Shaping an antibody Fv against a DUF6922 domain-containing protein

The target, a DUF6922 domain-containing protein from Bacteroidota: MEKNKIWFIHRILEYGLLRDWVFILKKYGIDEIAQIAINLKDLDKKTISLISVLSGVPKENFLCYNTEASNQKHWNLKKVNE

The starting antibody Fv: VH: QVQLQQSGPELVRPGASVKMSCKASGYTFKYSLMHWVKQRPGQALEWIGMIFPKSGSATLNQKFRGKATLNVDKSSNTAYMQLSSLTSEDSAVYYCARQFRGKTYWGQGTTLTVSS VL: DIQMTQSPASLSASVGETVTITCRASENINDFLTWYQQKQGKSPQLLVYNANDLAEGVPSRFSGSGSGTQFSLKINSLQPEDFGGYFCQHNFSDPYTFGGGTKLEVK

This is the structural model for those sequences.
């Protein structure tokens, strides 16, 4: 159940529409979403910024907040950013 | 400089409870996950659980449900772990560890001895 | 739960040798793997995080590699201070389990 919740929230944060975001915010609250999101490895920069604003958690606390890493996992990101 | 200062050694009898502490400094306590880890002598580390100090929400390894309770006091930048119904199997060194962006920062450990 | 199988459990080597320690995850954990060094009587010390990122102050003779289910820690040109315990841990999903450890001893 905990793994399913983390997976579900991650999918909504990556691919969800506004109504999906409203749903998880109402169901779980911003603090639980932030707790999960700071450990996620595949969030884009806009998603990190939005959660940071809503929760008050600084962007620097997010695992994938090196902007290059947050944009690409399976790509040669370092080469692109040189 | 990140530092985690853990409470001193404990010697307790079976059936008792113990509460140990982990005082944090050098970072903003409420925004980093705090983990707790058990290591029995000569054995591998076991993950007990973690707590997010901002919310006070804890996640426990199922093995430690009913055994361990995690709490924080944000005003003193201190995490706490209580172990209940102690047995000799609970004799171990217990560590707290801060997680920040994949990195971990460890306390010095608290030695618990459960002896008849 | 995701099981971490670490090998070898013990390893004897001489100063100047190159050694490799491996961890296998029972499920795909992407690159969510951490390596620690632990000297007898001391707390774990971070060596590598995210499978291949070297922690601050860790000598470049240490390197981590792998992804998915197979991971390695390589120590080039062993120094006297490198003998001790080594553990892997995943941080992919709770519980965040550890490998069984490797004791690296001087030959």
């Amino acid at each position: 159940m905990e793994k399913n919740k983390i997976w579900f929230i991650h999918r909504i944060l990556e691919y969800g529409l506004l109504r999906d975001w409203v749903f998880i915010l109402k169901k779980y609250g911003i603090d639980e979403i932030a707790q999960i999101a700071i450990n996620l490895k595949d969030l884009d920069k806009k998603t990190i910024s939005l959660i940071s604003v809503l929760s008050g958690v600084p962007k620097e606390n997010f695992l994938c907040y090196n902007t290059e890493a947050s944009n690409q996992k399976h790509w040669n990101l370092k080469k692109v950013n040189e | 400089q990140v530092q985690l200062q853990q409470s001193g050694p404990e010697l307790v009898r079976p059936g008792a409870s113990v509460k140990m502490s982990c005082k944090a400094s050098g970072y903003t306590f409420k925004y980093s996950l705090m983990h707790w880890v058990k290591q029995r002598p000569g054995q591998a580390l076991e993950w007990i659980g973690m707590i997010f100090p901002k919310s006070g929400s804890a996640t426990l390894n199922q093995k430690f449900r009913g055994k361990a309770t995690l709490n924080v006091d944000k005003s003193s930048n201190t995490a706490y772990m209580q172990l209940s119904s102690l047995t000799s199997e609970d004799s171990a060194v217990y560590y707290c560890a801060r997680q920040f962006r994949g990195k971990t920062y460890w306390g010095q450990g608290t030695t618990l001895t459960v002896s008849s | 739960d995701i099981q971490m199988t670490q090998s070898p459990a013990s390893l004897s080597a001489s100063v100047g040798e190159t050694v490799t320690i491996t961890c296998r995850a029972s499920e795909n954990i992407n690159d969510f793997l951490t390596w620690y060094q632990q000297k007898q009587g001391k707390s774990p010390q971070l060596l590598v995080y995210n499978a291949n990122d070297l922690a601050e102050g860790v000598p470049s003779r240490f390197s981590g590699s792998g992804s998915g289910t197979q991971f390695s820690l390589k120590i080039n040109s062993l120094q006297p201070e490198d003998f001790g315990g080594y553990f892997c841990q995943h941080n992919f999903s709770d519980p965040y389990t550890f490998g069984g450890g490797t004791k690296l001893e001087v030959k």

The site is mostly helical, including target D31, E32, Q35 and N39, with loop residues K41 and G56 to P58. HC and LC mark the binder's heavy and light chains, and numbering runs sequentially along each chain. Every structure and outcome here is a computed prediction, not a laboratory measurement. Each round is compared with the reference, the best design so far.

If we make HC Y31G, does the binder hold the target any differently? Yes, its predicted hold is far weaker. In CDR-H1, the tyrosine lies against target G56, V57 and P58 and hydrogen bonds to the G56 backbone. Glycine has no side chain to cover that loop, and the model finds no reliable pose.

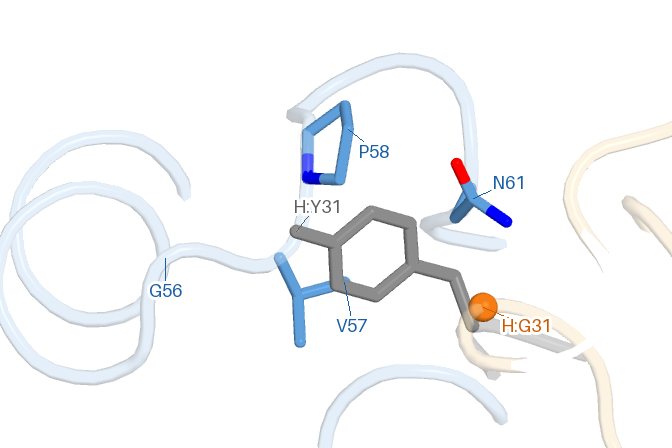
HC Y31G laid onto the reference pose by target G56, V57 and P58, with the old side chain gray, the new orange and the target blue. Throughout, dashed lines are the polar contacts of just the one model drawn; a bond that most other predictions lack is treated as absent in the text.

Gain, loss or no change from HC Y31R? A large predicted loss, again without a dependable pose. Arginine is long and can donate hydrogen bonds, but a flexible, charged chain is probably a poor substitute for a ring against valine and proline.

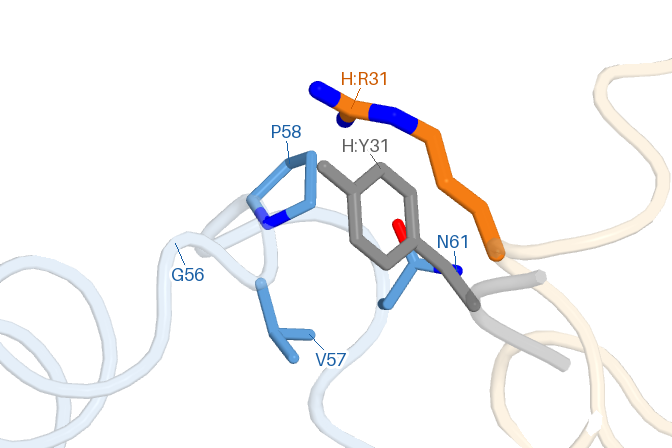
HC Y31R laid onto the reference pose by target G56, V57 and P58.

Would you agree that LC D94Y makes a better binder? The prediction puts it about equal. This CDR-L3 aspartate sits near the like charge of target E2. Tyrosine rests against E2 and I6, and HC R101 picks up target N61. The chemistry looks friendlier, yet brings no advantage, so the aspartate stays.

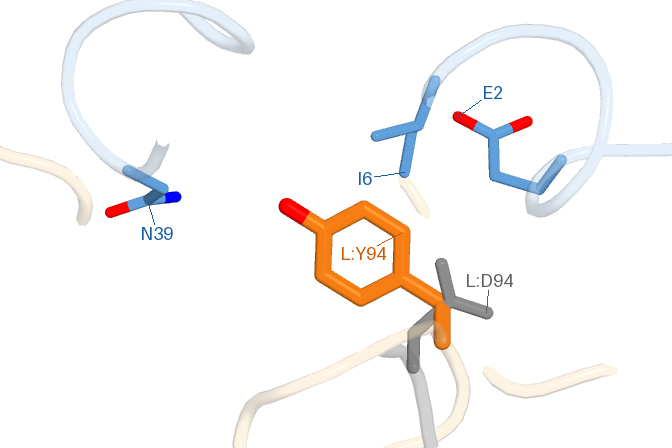
LC D94Y with target E2, I6 and N39.

Where does LC E27K land relative to the reference? On par, as modelled. The CDR-L1 glutamate only grazes target K3, and lysine finds no lasting partner. LC S93 loses K3, while HC K54 gains packing with target D31 and HC S55 a hydrogen bond to Q35. This position seems too peripheral for its charge to matter much.

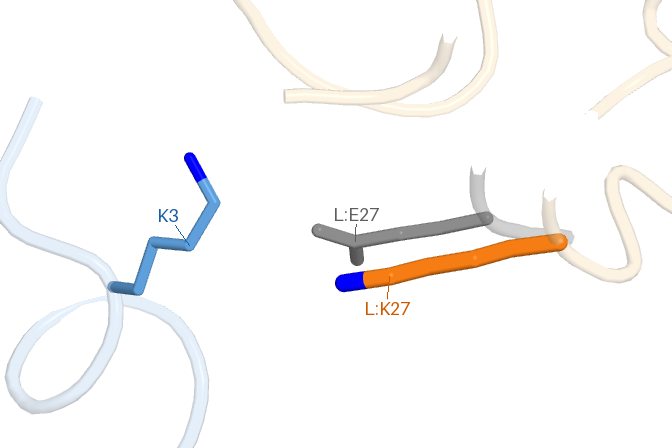
LC E27K with target K3.

Does HC Y31D change the binder's grip? Yes, the computed grip is much poorer, and no pose is convincing. A short, charged aspartate likely cannot replace the tyrosine's cover of target G56 to P58, and would be costly to bury there.

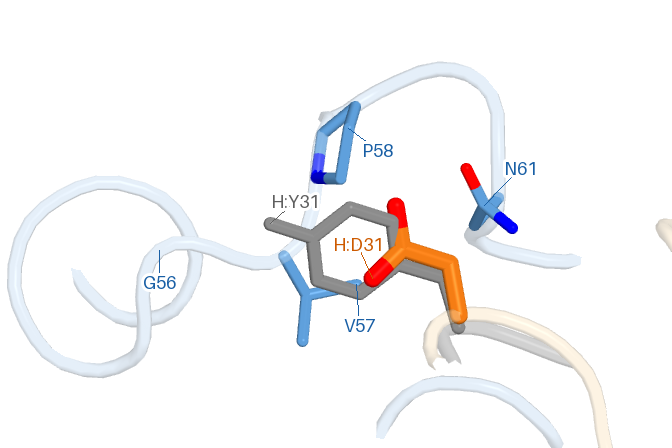
HC Y31D laid onto the reference pose by target G56, V57 and P58.

Is HC F52T a gain, a loss or neither? A large loss is predicted. The CDR-H2 phenylalanine packs against target Q35, whereas the threonine variant has no trustworthy pose. A broad ring can lie along a glutamine side chain, and small, polar threonine presumably leaves a gap.

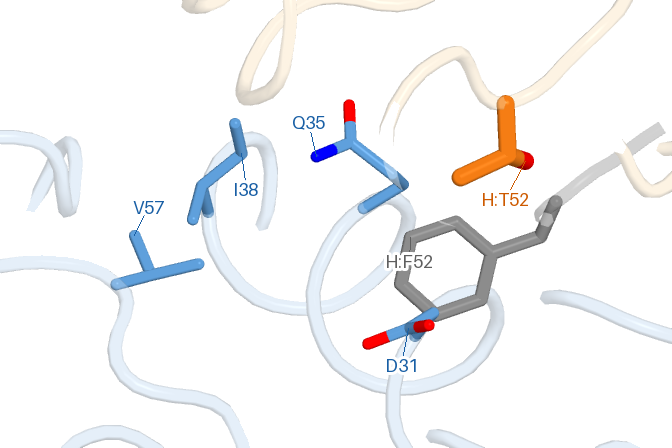
HC F52T with target D31, Q35, I38 and V57.

Suppose someone claims that HC Y31V binds better: do you agree? The model disagrees, rating it worse, though less severely than the other mutations here. Its pose is also uncertain. Valine may preserve some nonpolar character beside target V57 and P58, but all four replacements suggest that the tyrosine's size and shape matter.

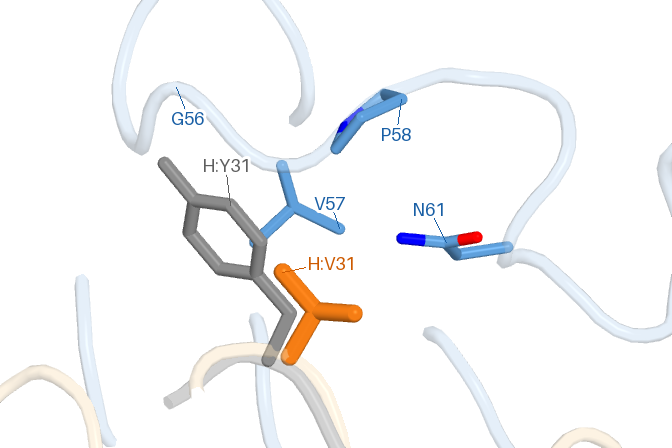
HC Y31V with target G56, V57 and P58.

Does HC K54H fall above, below or level with the reference? Far below, in the prediction. This CDR-H2 lysine forms a salt bridge with target D31 and a hydrogen bond to the target S55 backbone. Histidine is shorter and mostly neutral, which may explain why no firm pose emerges.

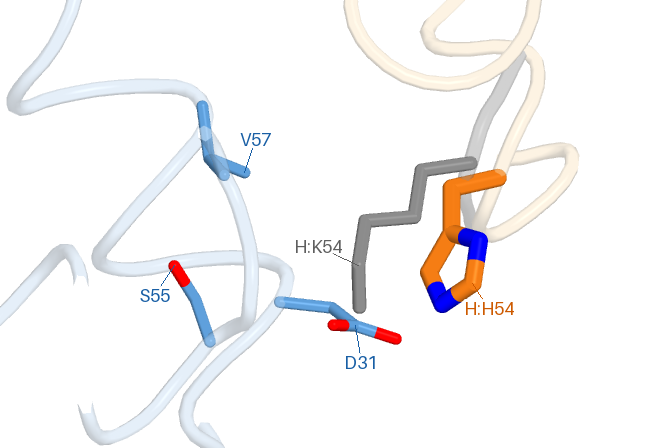
HC K54H laid onto the reference pose by target D31, S55 and V57.

If we swap in HC S57Q, is the hold any different? Not really, the expected hold is the same. The CDR-H2 serine has no stable target contact, and the longer glutamine merely brushes target E32 and Q35, apparently too lightly to help.

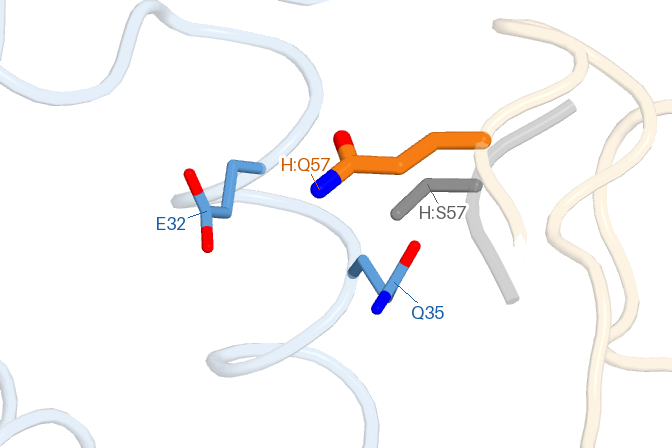
HC S57Q with target E32 and Q35.

Gain, loss or no change from HC S57Y? A predicted gain, and it becomes the reference. Tyrosine packs against target E32, which serine did not reach. HC S55 also gains a hydrogen bond to target Q35, while HC L33 loses its contact there. The rigid ring probably offers the helix a surface that neither serine nor glutamine supplies.

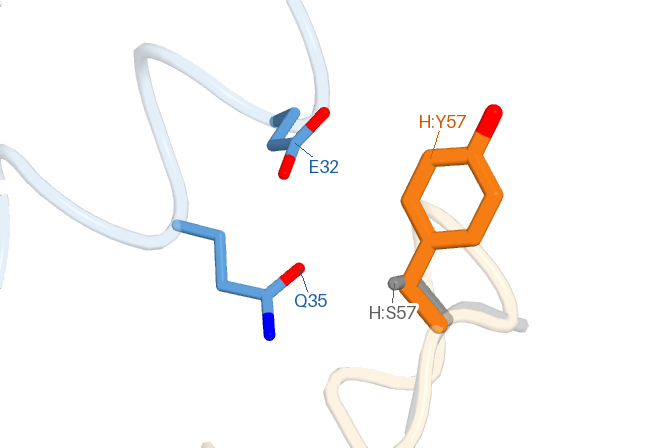
HC S57Y with target E32 and Q35.

Would you call the HC F100Y variant a better binder? It is predicted to be about equal. The CDR-H3 phenylalanine touches target E60 and N61, and tyrosine keeps only N61. Its hydroxyl adds no hydrogen bond, and phenylalanine stays.

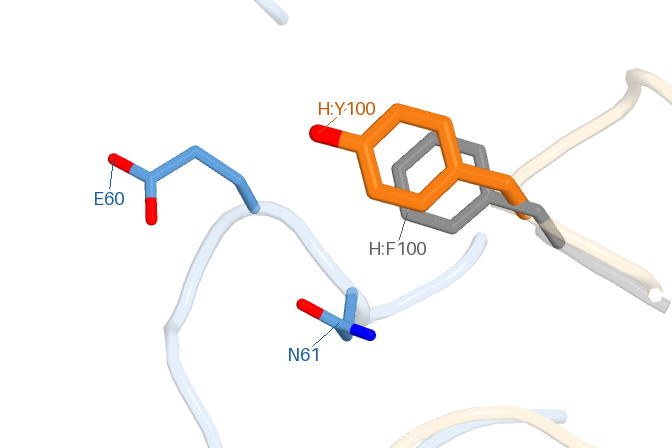
HC F100Y with target E60 and N61.

Where does LC Y96Q stand against the reference? Far below it, as computed, with no reliable pose. This CDR-L3 tyrosine only skims target N39, so its contacts do not explain the drop. The ring may support the neighbouring loops, as it often does where antibody chains meet.

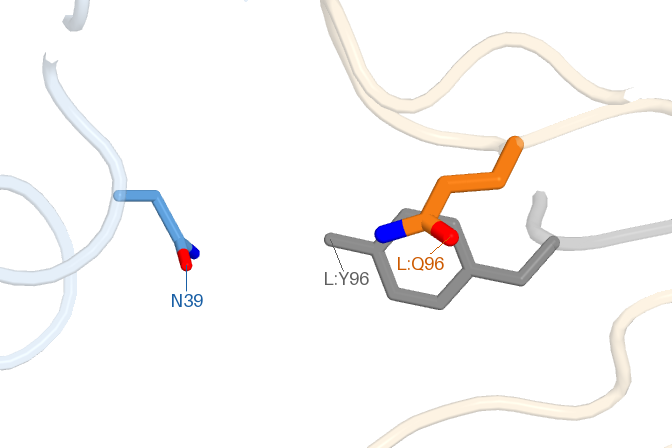
LC Y96Q with target N39.

With HC K103G, does the binder hold on any differently? Yes, it is predicted to hold better, and the mutation is kept. Neither residue at this CDR-H3 position steadily touches the target. The pose shifts, HC Y31 and HC R101 lose hydrogen bonds to the backbones of target G56 and Y65 respectively, and HC K54 leaves target V57. Those losses cannot account for a gain, but glycine may let the loop settle differently.

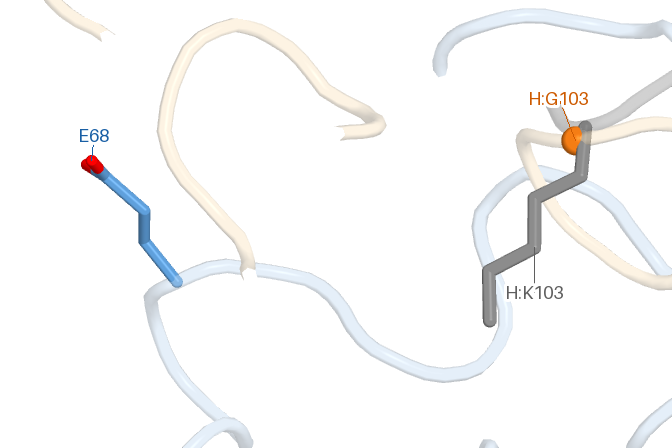
HC K103G with target E68.

In this shifted pose, does HC F100Y bring gain, loss or no change? No predicted change. Both rings rest on target E60, so the hydroxyl again seems dispensable and the reference stands.

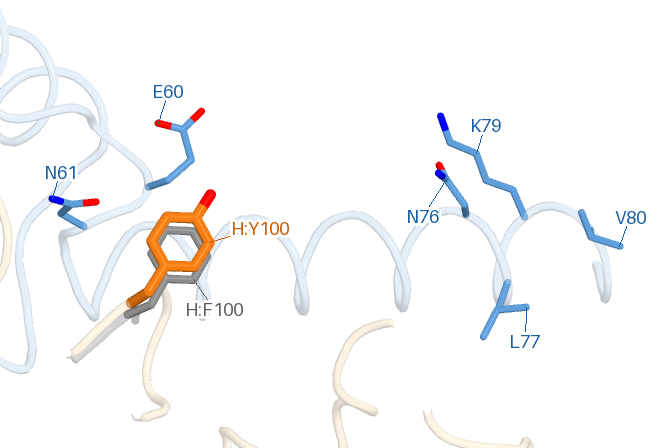
HC F100Y with target E60, N61 and nearby residues.

Do you agree that LC F92W improves binding? The prediction agrees, and this becomes the reference. The CDR-L3 phenylalanine hardly meets target K41. As the pose shifts, tryptophan packs against that lysine and hydrogen bonds to it through its own backbone. The wider ring plausibly suits lysine's long hydrocarbon stem.

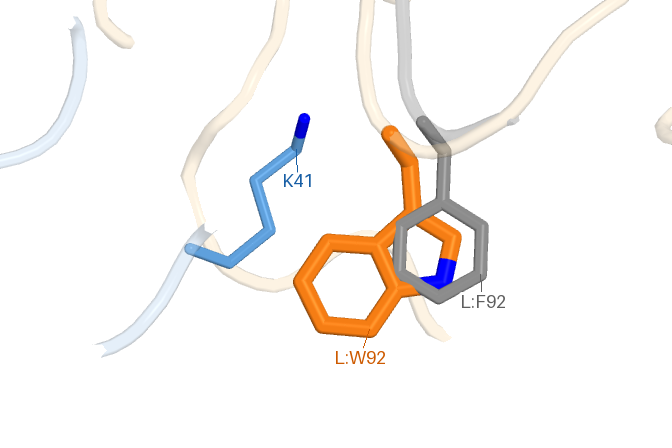
LC F92W with target K41.

Where does HC Y57S land relative to the reference? Below it, as modelled, so tyrosine stays. In the current pose, tyrosine hydrogen bonds to target E2, packs against E2 and Q35, and makes a backbone hydrogen bond to Q35. Serine retains only the backbone bond, suggesting that the side chain still contributes although its partners have changed.

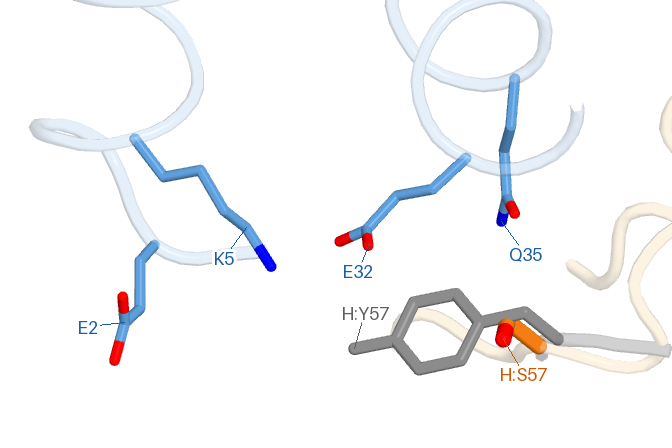
HC Y57S with target E2, K5, E32 and Q35.

The best design carries HC S57Y + HC K103G + LC F92W. It is predicted to bind far better than the start, with moderate confidence in its interface.

Its sequence: VH: QVQLQQSGPELVRPGASVKMSCKASGYTFKYSLMHWVKQRPGQALEWIGMIFPKSGYATLNQKFRGKATLNVDKSSNTAYMQLSSLTSEDSAVYYCARQFRGGTYWGQGTTLTVSS VL: DIQMTQSPASLSASVGETVTITCRASENINDFLTWYQQKQGKSPQLLVYNANDLAEGVPSRFSGSGSGTQFSLKINSLQPEDFGGYFCQHNWSDPYTFGGGTKLEVK

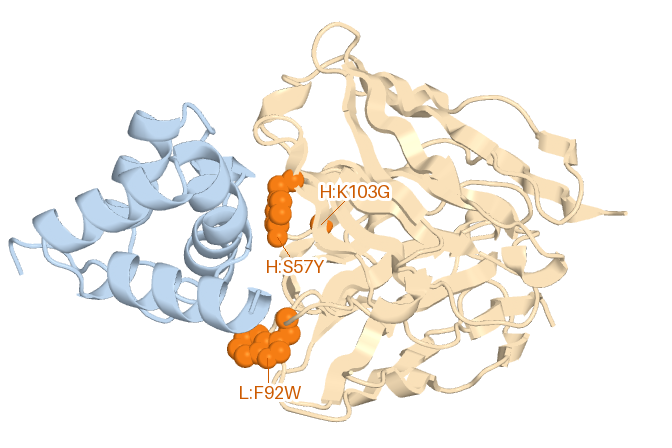
The whole final complex, with the target pale blue, the binder pale orange and side chains that differ from the start as orange spheres.

The predictions favor aromatic side chains spread across this site: tyrosine at HC 31 over target G56 to P58, phenylalanine at HC 52 against Q35 and I38, tyrosine at HC 57 beside E2 and Q35, and tryptophan at LC 92 against K41. They also favor lysine at HC 54 for target D31, glycine at HC 103, and tyrosine at LC 96, which ends up hydrogen bonded to target N39. HC 100 accepts either phenylalanine or tyrosine, and the charge changes tried at LC 27 and LC 94 make little difference. What they discourage is trading the rings at HC 31, 52 and 57 or LC 96 for small or flexible side chains, or giving up the salt bridge to target D31.